Researcher: The target is a DUF1840 domain-containing protein from Roseateles: MLYCFKSKAAADVIMMADSAEAVLRLMGRDPSPQGILVSAELAGYIQKLEAGVADDEAQFQRAVDEAVAAGQPAPRRQGVTLRQRAWPLRDLMQRSLKEGADVVWGV

The starting nanobody, numbered sequentially, is: QVQLQESGGGLVQAGGSLRLSCAASGSISSNTAFGWYRQAPGKEREQVAGIIGGTKTDYADSVKGRFTISRDNDTVYLQMNSLKPEDTAVYYCAAYILSDNGYVARASYWGQGTQVTVSS

Computed backbone of the complex, before any changes:
Amino acid sequence: MLYCFKSKAAADVIMMADSAEAVLRLMGRDPSPQGILVSAELAGYIQKLEAGVADDEAQFQRAVDEAVAAGQPAPRRQGVTLRQRAWPLRDLMQRSLKEGADVVWGV
Amino acid sequence: QVQLQESGGGLVQAGGSLRLSCAASGSISSNTAFGWYRQAPGKEREQVAGIIGGTKTDYADSVKGRFTISRDNDTVYLQMNSLKPEDTAVYYCAAYILSDNGYVARASYWGQGTQVTVSS
């Protein structure tokens, strides 16, 4: 299922289901084929999403540090990172928060 | 400037197969997203399948295992197998022209729809 996140404040954000569901879970939402992020709650959702991405990056940096300390080659990021997958939706939510718009999908 | 032209609809008996085509003309990139949607009488339109980048696919639970979306250059297909009367609907192709990062739609286009009727 392609998720299409819509807001009056910005262009649509299109995500594959695996990316959309991962990002929704970071925000404390159960994945669902349709839903709404009401404007009054967007600041909280943005903070949870940003914290989840920061934690992912911190975990990767710890893996790098441990490999280097063990005299092993440092791991490298593979494919599209969580930040790259999440940031377009984060930008949509920030613009929506600024304009007082809801974010909807599945409708 | 993208035009979508659907074909392949028609009448088929339950258990049969149909292949829908969506020919896209105009400026399309490799990361253009396409979706197949359907709308049955008295129901809201629903997405049944989607494809990004020519290879990343996903399906609604109601059609998973029976329908296959694919893309060959500027044509998108929906192979529909094991058809049921519940699959009767007008089927629409949609294209989403994505930004360079591949996650923001800059424009969207819709086909005119093609009727699929599955008789029991």

Modeller: All structures and outcomes here come from computation rather than experiment.

Researcher: What consequence do the nanobody substitutions I51L, Y59S and L98R have for binding?

Modeller: Predicted binding becomes weaker. Positions 51 and 59 lie in CDR2, and 98 in CDR3. Neither design docks convincingly, so contacts offer no explanation. The starting nanobody remains the reference.

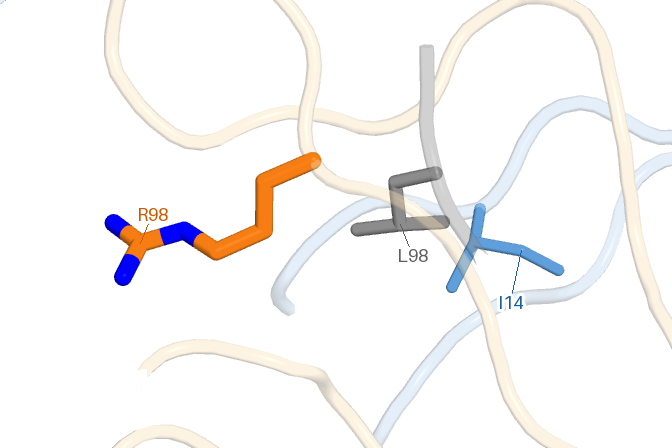
L98R near target I14, with the old side chain gray, the new one orange and target residues blue. Dashes in these pictures mark polar contacts in a single prediction; some don't hold up in repeat predictions, and the text doesn't count them.

Researcher: Do D58M in CDR2 and V104R in CDR3 improve, impair or maintain binding?

Modeller: They likely impair it. One removes a negative charge and the other adds a positive one, but there is still no reliable pose to interpret.

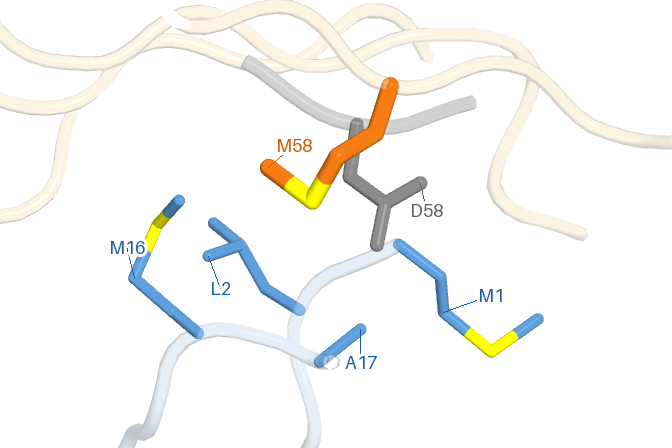
D58M with target M1, L2, M16 and A17.

Researcher: After N101D and V104T, both in CDR3, how well does it bind?

Modeller: Probably better than before. A pose emerges in which the more polar T104 grazes the target's A11 and D12, while D101 finds no consistent partner. Such light contact hardly explains the gain. This variant becomes the reference.

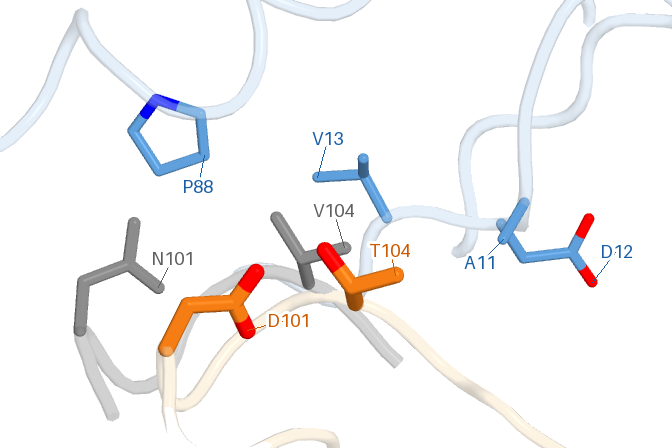
V104T and N101D with target A11, D12, V13 and P88.

Researcher: What follows from K56R in CDR2, with Y103M and S108T in CDR3?

Modeller: Predicted binding becomes much stronger. Y103 lay against target V13, W87 and P88 and hydrogen-bonded to W87. M103 instead nestles against I14, R85 and P88, keeping the backbone hydrogen bond to I14. R56 rests on target M16 as lysine did, and T108 brushes target D12.

Elsewhere, the nanobody's D58 moves its hydrogen bond from the backbone of target M1 to that of A17, its Y59 pairs backbones with M1, and its D101 meets P88. Flexible methionine may let both loops settle, though the credit cannot be divided. This is the new reference.

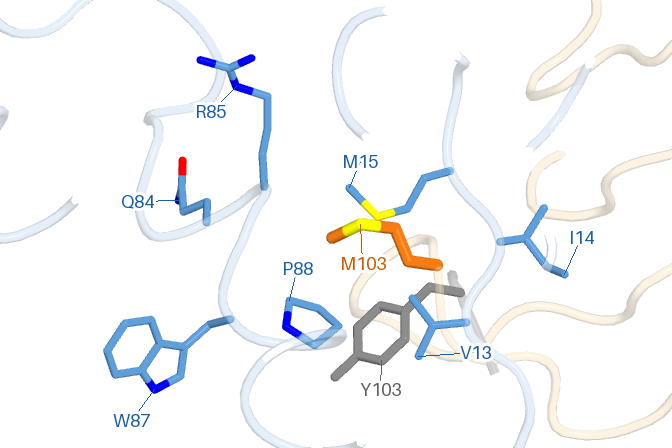
Y103M with target V13, I14, R85, W87 and P88.

Researcher: What is your estimate for G50Y in CDR2 and Y96G in CDR3?

Modeller: They likely impair binding severely, and no dependable pose remains. G50 just reached target L2, where a ring may not fit, while glycine at 96 removes the ring that covered target C4 and I14.

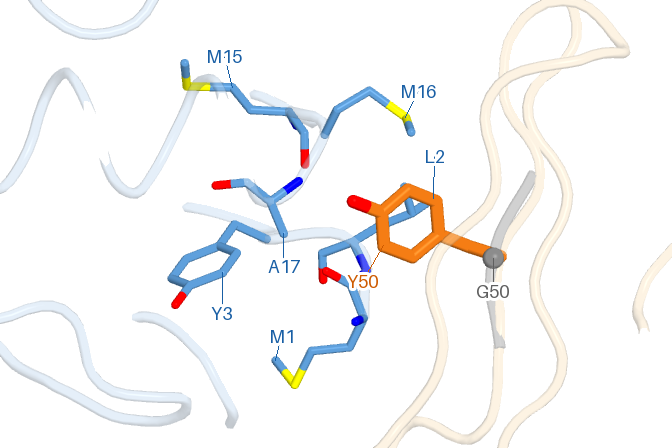
G50Y laid onto the earlier pose, near target M1, L2 and M16.

Researcher: How well does it bind after G54D in CDR2 and A105V in CDR3?

Modeller: Probably better. Like alanine, V105 touches target D12 and pairs with its backbone, but it also reaches I14, which the nanobody's L98 releases. Position 54 has no stable contact either way, so valine's added hydrophobic surface is the plausible, though unisolated, cause. Both substitutions enter the reference.

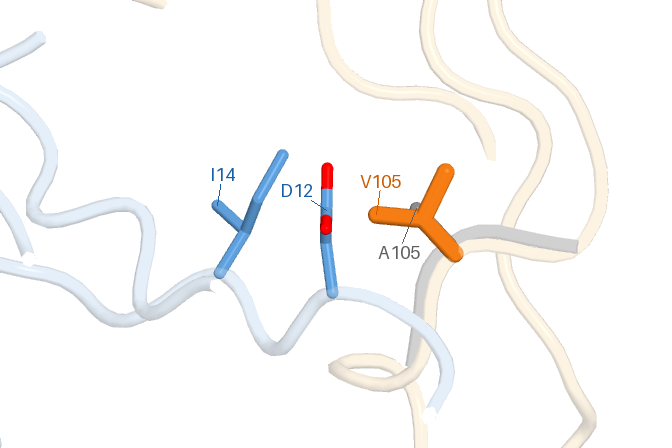
A105V with target D12 and I14.

Researcher: What do D101W and V105W do?

Modeller: Predicted binding becomes far weaker, with no credible docking. D101 lay against target P88, and V105 against D12 and I14. Tryptophan may be too bulky at either site.

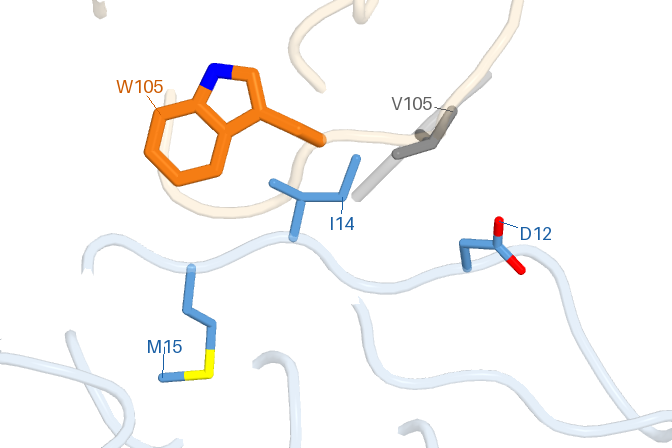
V105W with target D12, I14 and M15.

Researcher: Do R56G and V105P help, hurt or leave binding alone?

Modeller: They likely hurt greatly, and the pose becomes uncertain. Glycine removes the side chain lying on target M16. Proline lacks an amide hydrogen, which could disrupt backbone pairing with target D12.

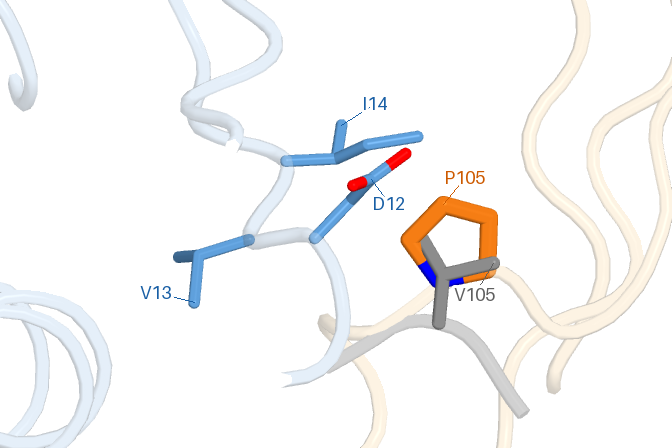
V105P with target D12, V13 and I14.

Researcher: How does it fare with G50L and Y96W?

Modeller: It probably binds far less well, and cannot be placed reliably. Both substitutions add bulk, beside target L2 and I14 respectively, and may crowd those hydrophobic residues.

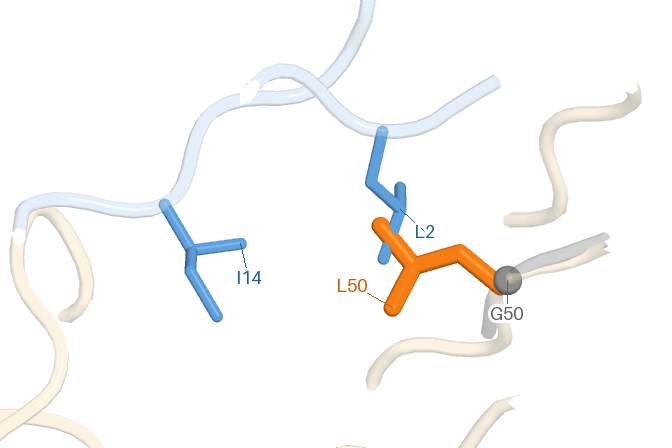
G50L laid onto the earlier pose, with target L2 and I14.

Researcher: What is the consequence of G50Q and Y59S?

Modeller: Modelled binding becomes much weaker, and the pose shifts. Q50 leans on target M1, whereas glycine skimmed L2, and S59 only brushes M1, losing the backbone bond. The nanobody's I52, R56 and D58 lose their holds on target L2, M16 and A17, respectively. Its Y96 gains L2, and its M103 gains Q84 and a backbone bond to M16, apparently without compensating.

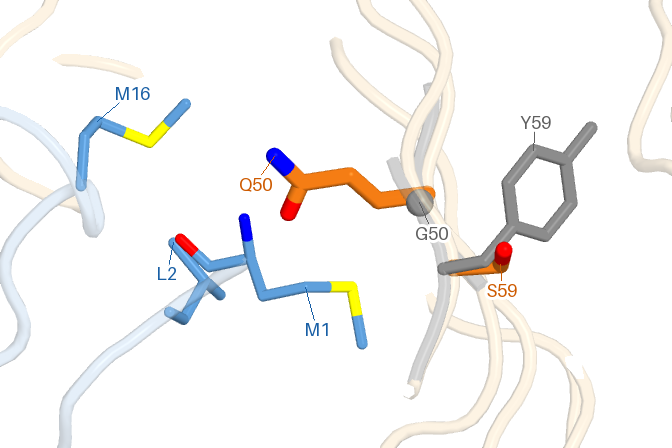
G50Q and Y59S with target M1, L2 and M16, the old binder laid onto the new pose.

Researcher: How would you judge I52V and D58I in CDR2?

Modeller: They likely impair binding badly, leaving the pose unresolved. I52 bridged target L2 and M16, which shorter valine may struggle to do. D58 touched target M1 and hydrogen-bonded to A17's backbone, a bond isoleucine's side chain cannot make.

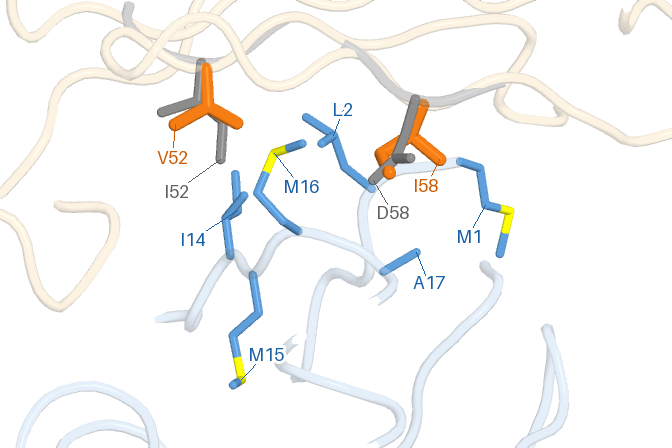
D58I and I52V laid onto the earlier pose, with target M1, L2, M16 and A17.

Researcher: How well does it bind with the reversions R56K, M103Y and V105A?

Modeller: Probably much less well. K56 still meets target M16, and both CDR3 backbone bonds survive. Y103 regains target V13 and W87 but leaves R85, and A105 retains I14 but no longer presses against D12. The nanobody's L98 returns to I14, and its D101 loses P88. Side-chain fit seems to matter even with the backbone pairing intact.

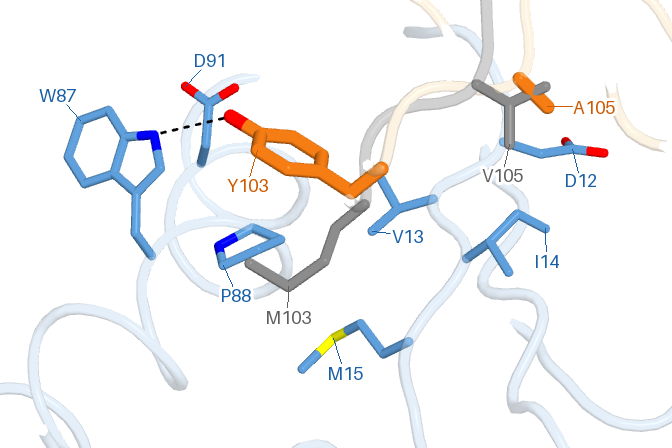
M103Y and V105A with target D12, V13, I14, W87 and P88.

Researcher: What effect do D58F and D101I have?

Modeller: Predicted binding becomes far weaker, without a trustworthy pose. Both aspartates turn hydrophobic, which may cost the hydrogen bond to target A17 and alter the fit at P88.

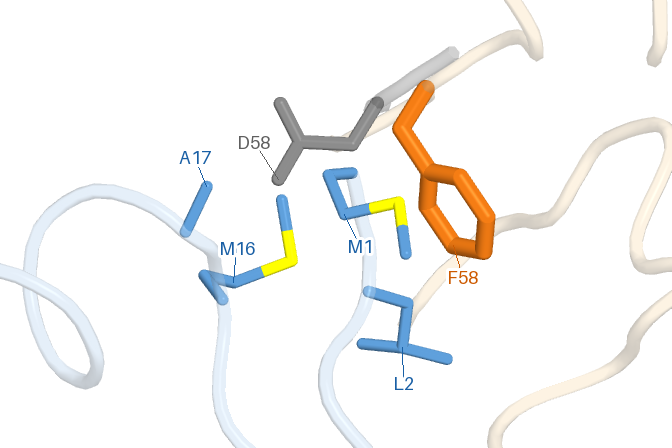
D58F with target M1, L2, M16 and A17.

Researcher: What do you expect from D58W and V105H?

Modeller: They likely impair binding heavily, and no clear arrangement emerges. Tryptophan cannot mimic aspartate's hydrogen-bond acceptors near target A17, and polar histidine may suit target I14 less than valine does.

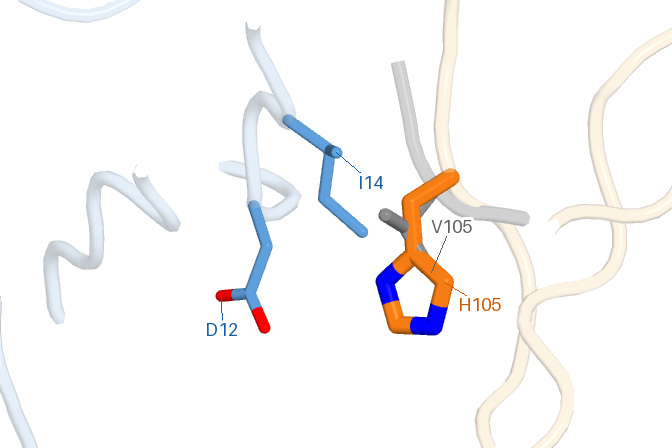
V105H laid onto the earlier pose, with target D12 and I14.

Researcher: How good is binding after S99G and M103Y in CDR3?

Modeller: Probably poorer than the reference's. Position 99 stays without a lasting contact. Y103 again trades target R85 for V13 and W87, and the nanobody's D101 loses P88, although its I52 and L98 gain I14. This strengthens the case for methionine, but glycine could also loosen the loop.

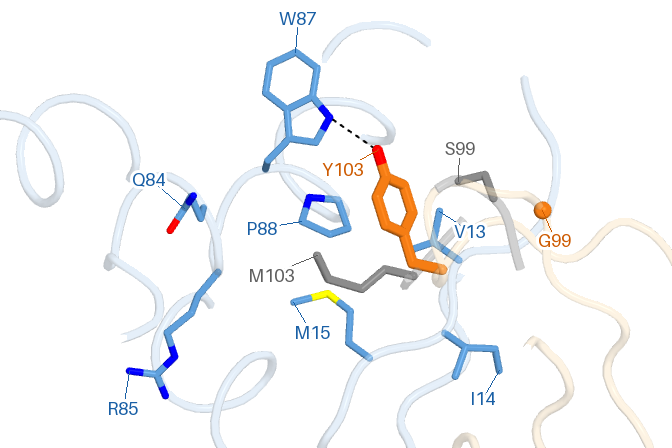
M103Y and S99G with target V13, I14, R85, W87 and P88.

Researcher: What happens with G50P and Y59F?

Modeller: Computed binding becomes much weaker, and the docking is unreliable. Phenylalanine could in principle keep Y59's backbone bond to target M1, so rigid proline replacing glycine near L2 is the likelier suspect.

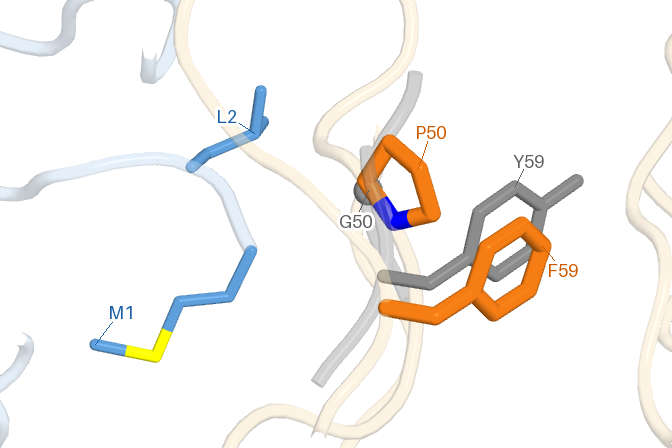
Y59F and G50P laid onto the earlier pose, with target M1 and L2.

Researcher: Do Y59H, Y96H and D101E raise, lower or maintain affinity?

Modeller: They likely lower it sharply. H59 keeps the backbone bond to target M1, and H96 still contacts I14, while the longer E101 slips off P88. That loss alone hardly explains so large a drop.

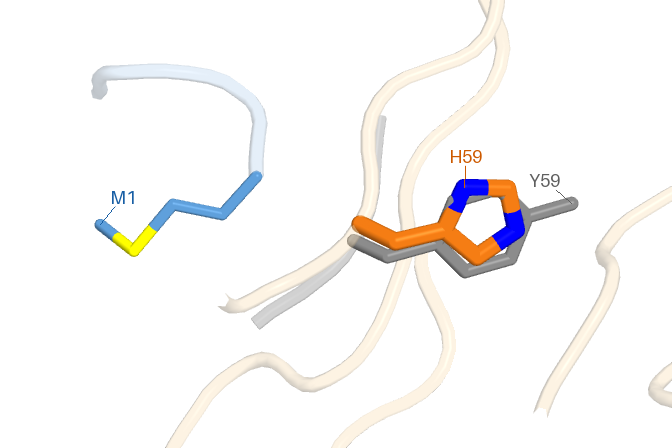
Y59H with target M1.

Researcher: After G50S and Y59W, how well does it bind?

Modeller: Probably far less well, with no settled pose. Even serine may be too much beside target L2, or tryptophan may disturb the pairing with M1.

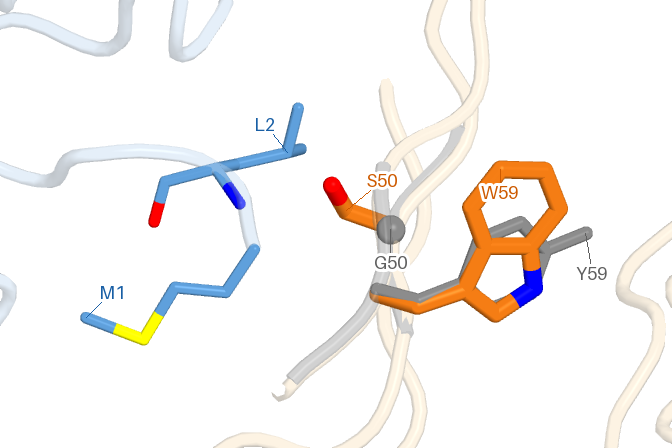
G50S and Y59W laid onto the earlier pose, with target M1 and L2.

Researcher: What consequence do Y96R and V105I have?

Modeller: Predicted binding becomes much weaker. I105 preserves valine's contacts with target D12 and I14, whereas R96 scarcely reaches I14. Losing the ring on that hydrophobic residue is the more plausible cause.

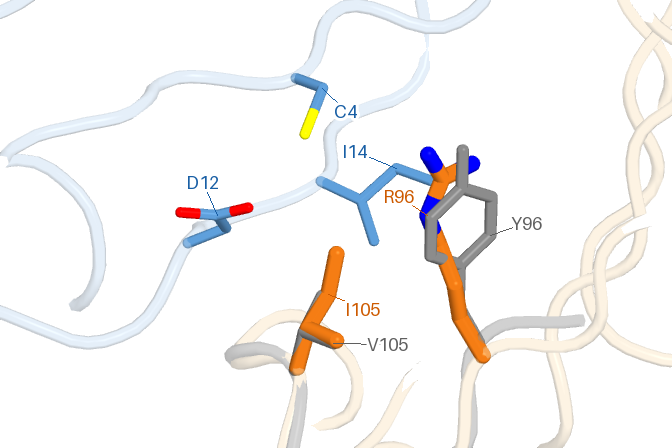
V105I and Y96R with target C4, D12 and I14.

Researcher: Which design is best overall?

Modeller: The one carrying G54D, K56R, N101D, Y103M, V104T, A105V and S108T, which docks confidently and is predicted to bind far better than the starting nanobody: QVQLQESGGGLVQAGGSLRLSCAASGSISSNTAFGWYRQAPGKEREQVAGIIGDTRTDYADSVKGRFTISRDNDTVYLQMNSLKPEDTAVYYCAAYILSDDGMTVRATYWGQGTQVTVSS

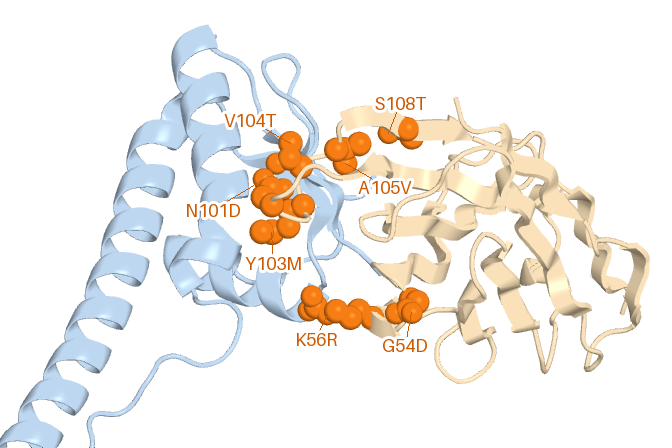
The final complex, with the target pale blue, the binder pale orange and substituted side chains as orange spheres.

Researcher: What does this target want from a binder?

Modeller: The predictions favor backbone pairing along the target's D12 to I14 stretch, supported by nonpolar side chains. In CDR3, that means compact valine at 105, flexible methionine at 103 reaching the helix at target R85 and P88, tyrosine at 96 over I14, and short aspartate at 101 beside P88.

Around the target's N-terminus, they favor isoleucine at 52 spanning L2 and M16, a long side chain such as arginine at 56 on M16, and aspartate at 58 bonding to A17's backbone. The nanobody's Y59 pairs backbones with target M1, while its framework Q47 contacts M1 and L2 and hydrogen-bonds to L2's backbone.

The predictions disfavor replacing G50 or Y96, hydrophobic residues at 58 or 101, tyrosine at 103, and large rings or proline at 105. Because substitutions always came in combination, each single-position preference remains an inference.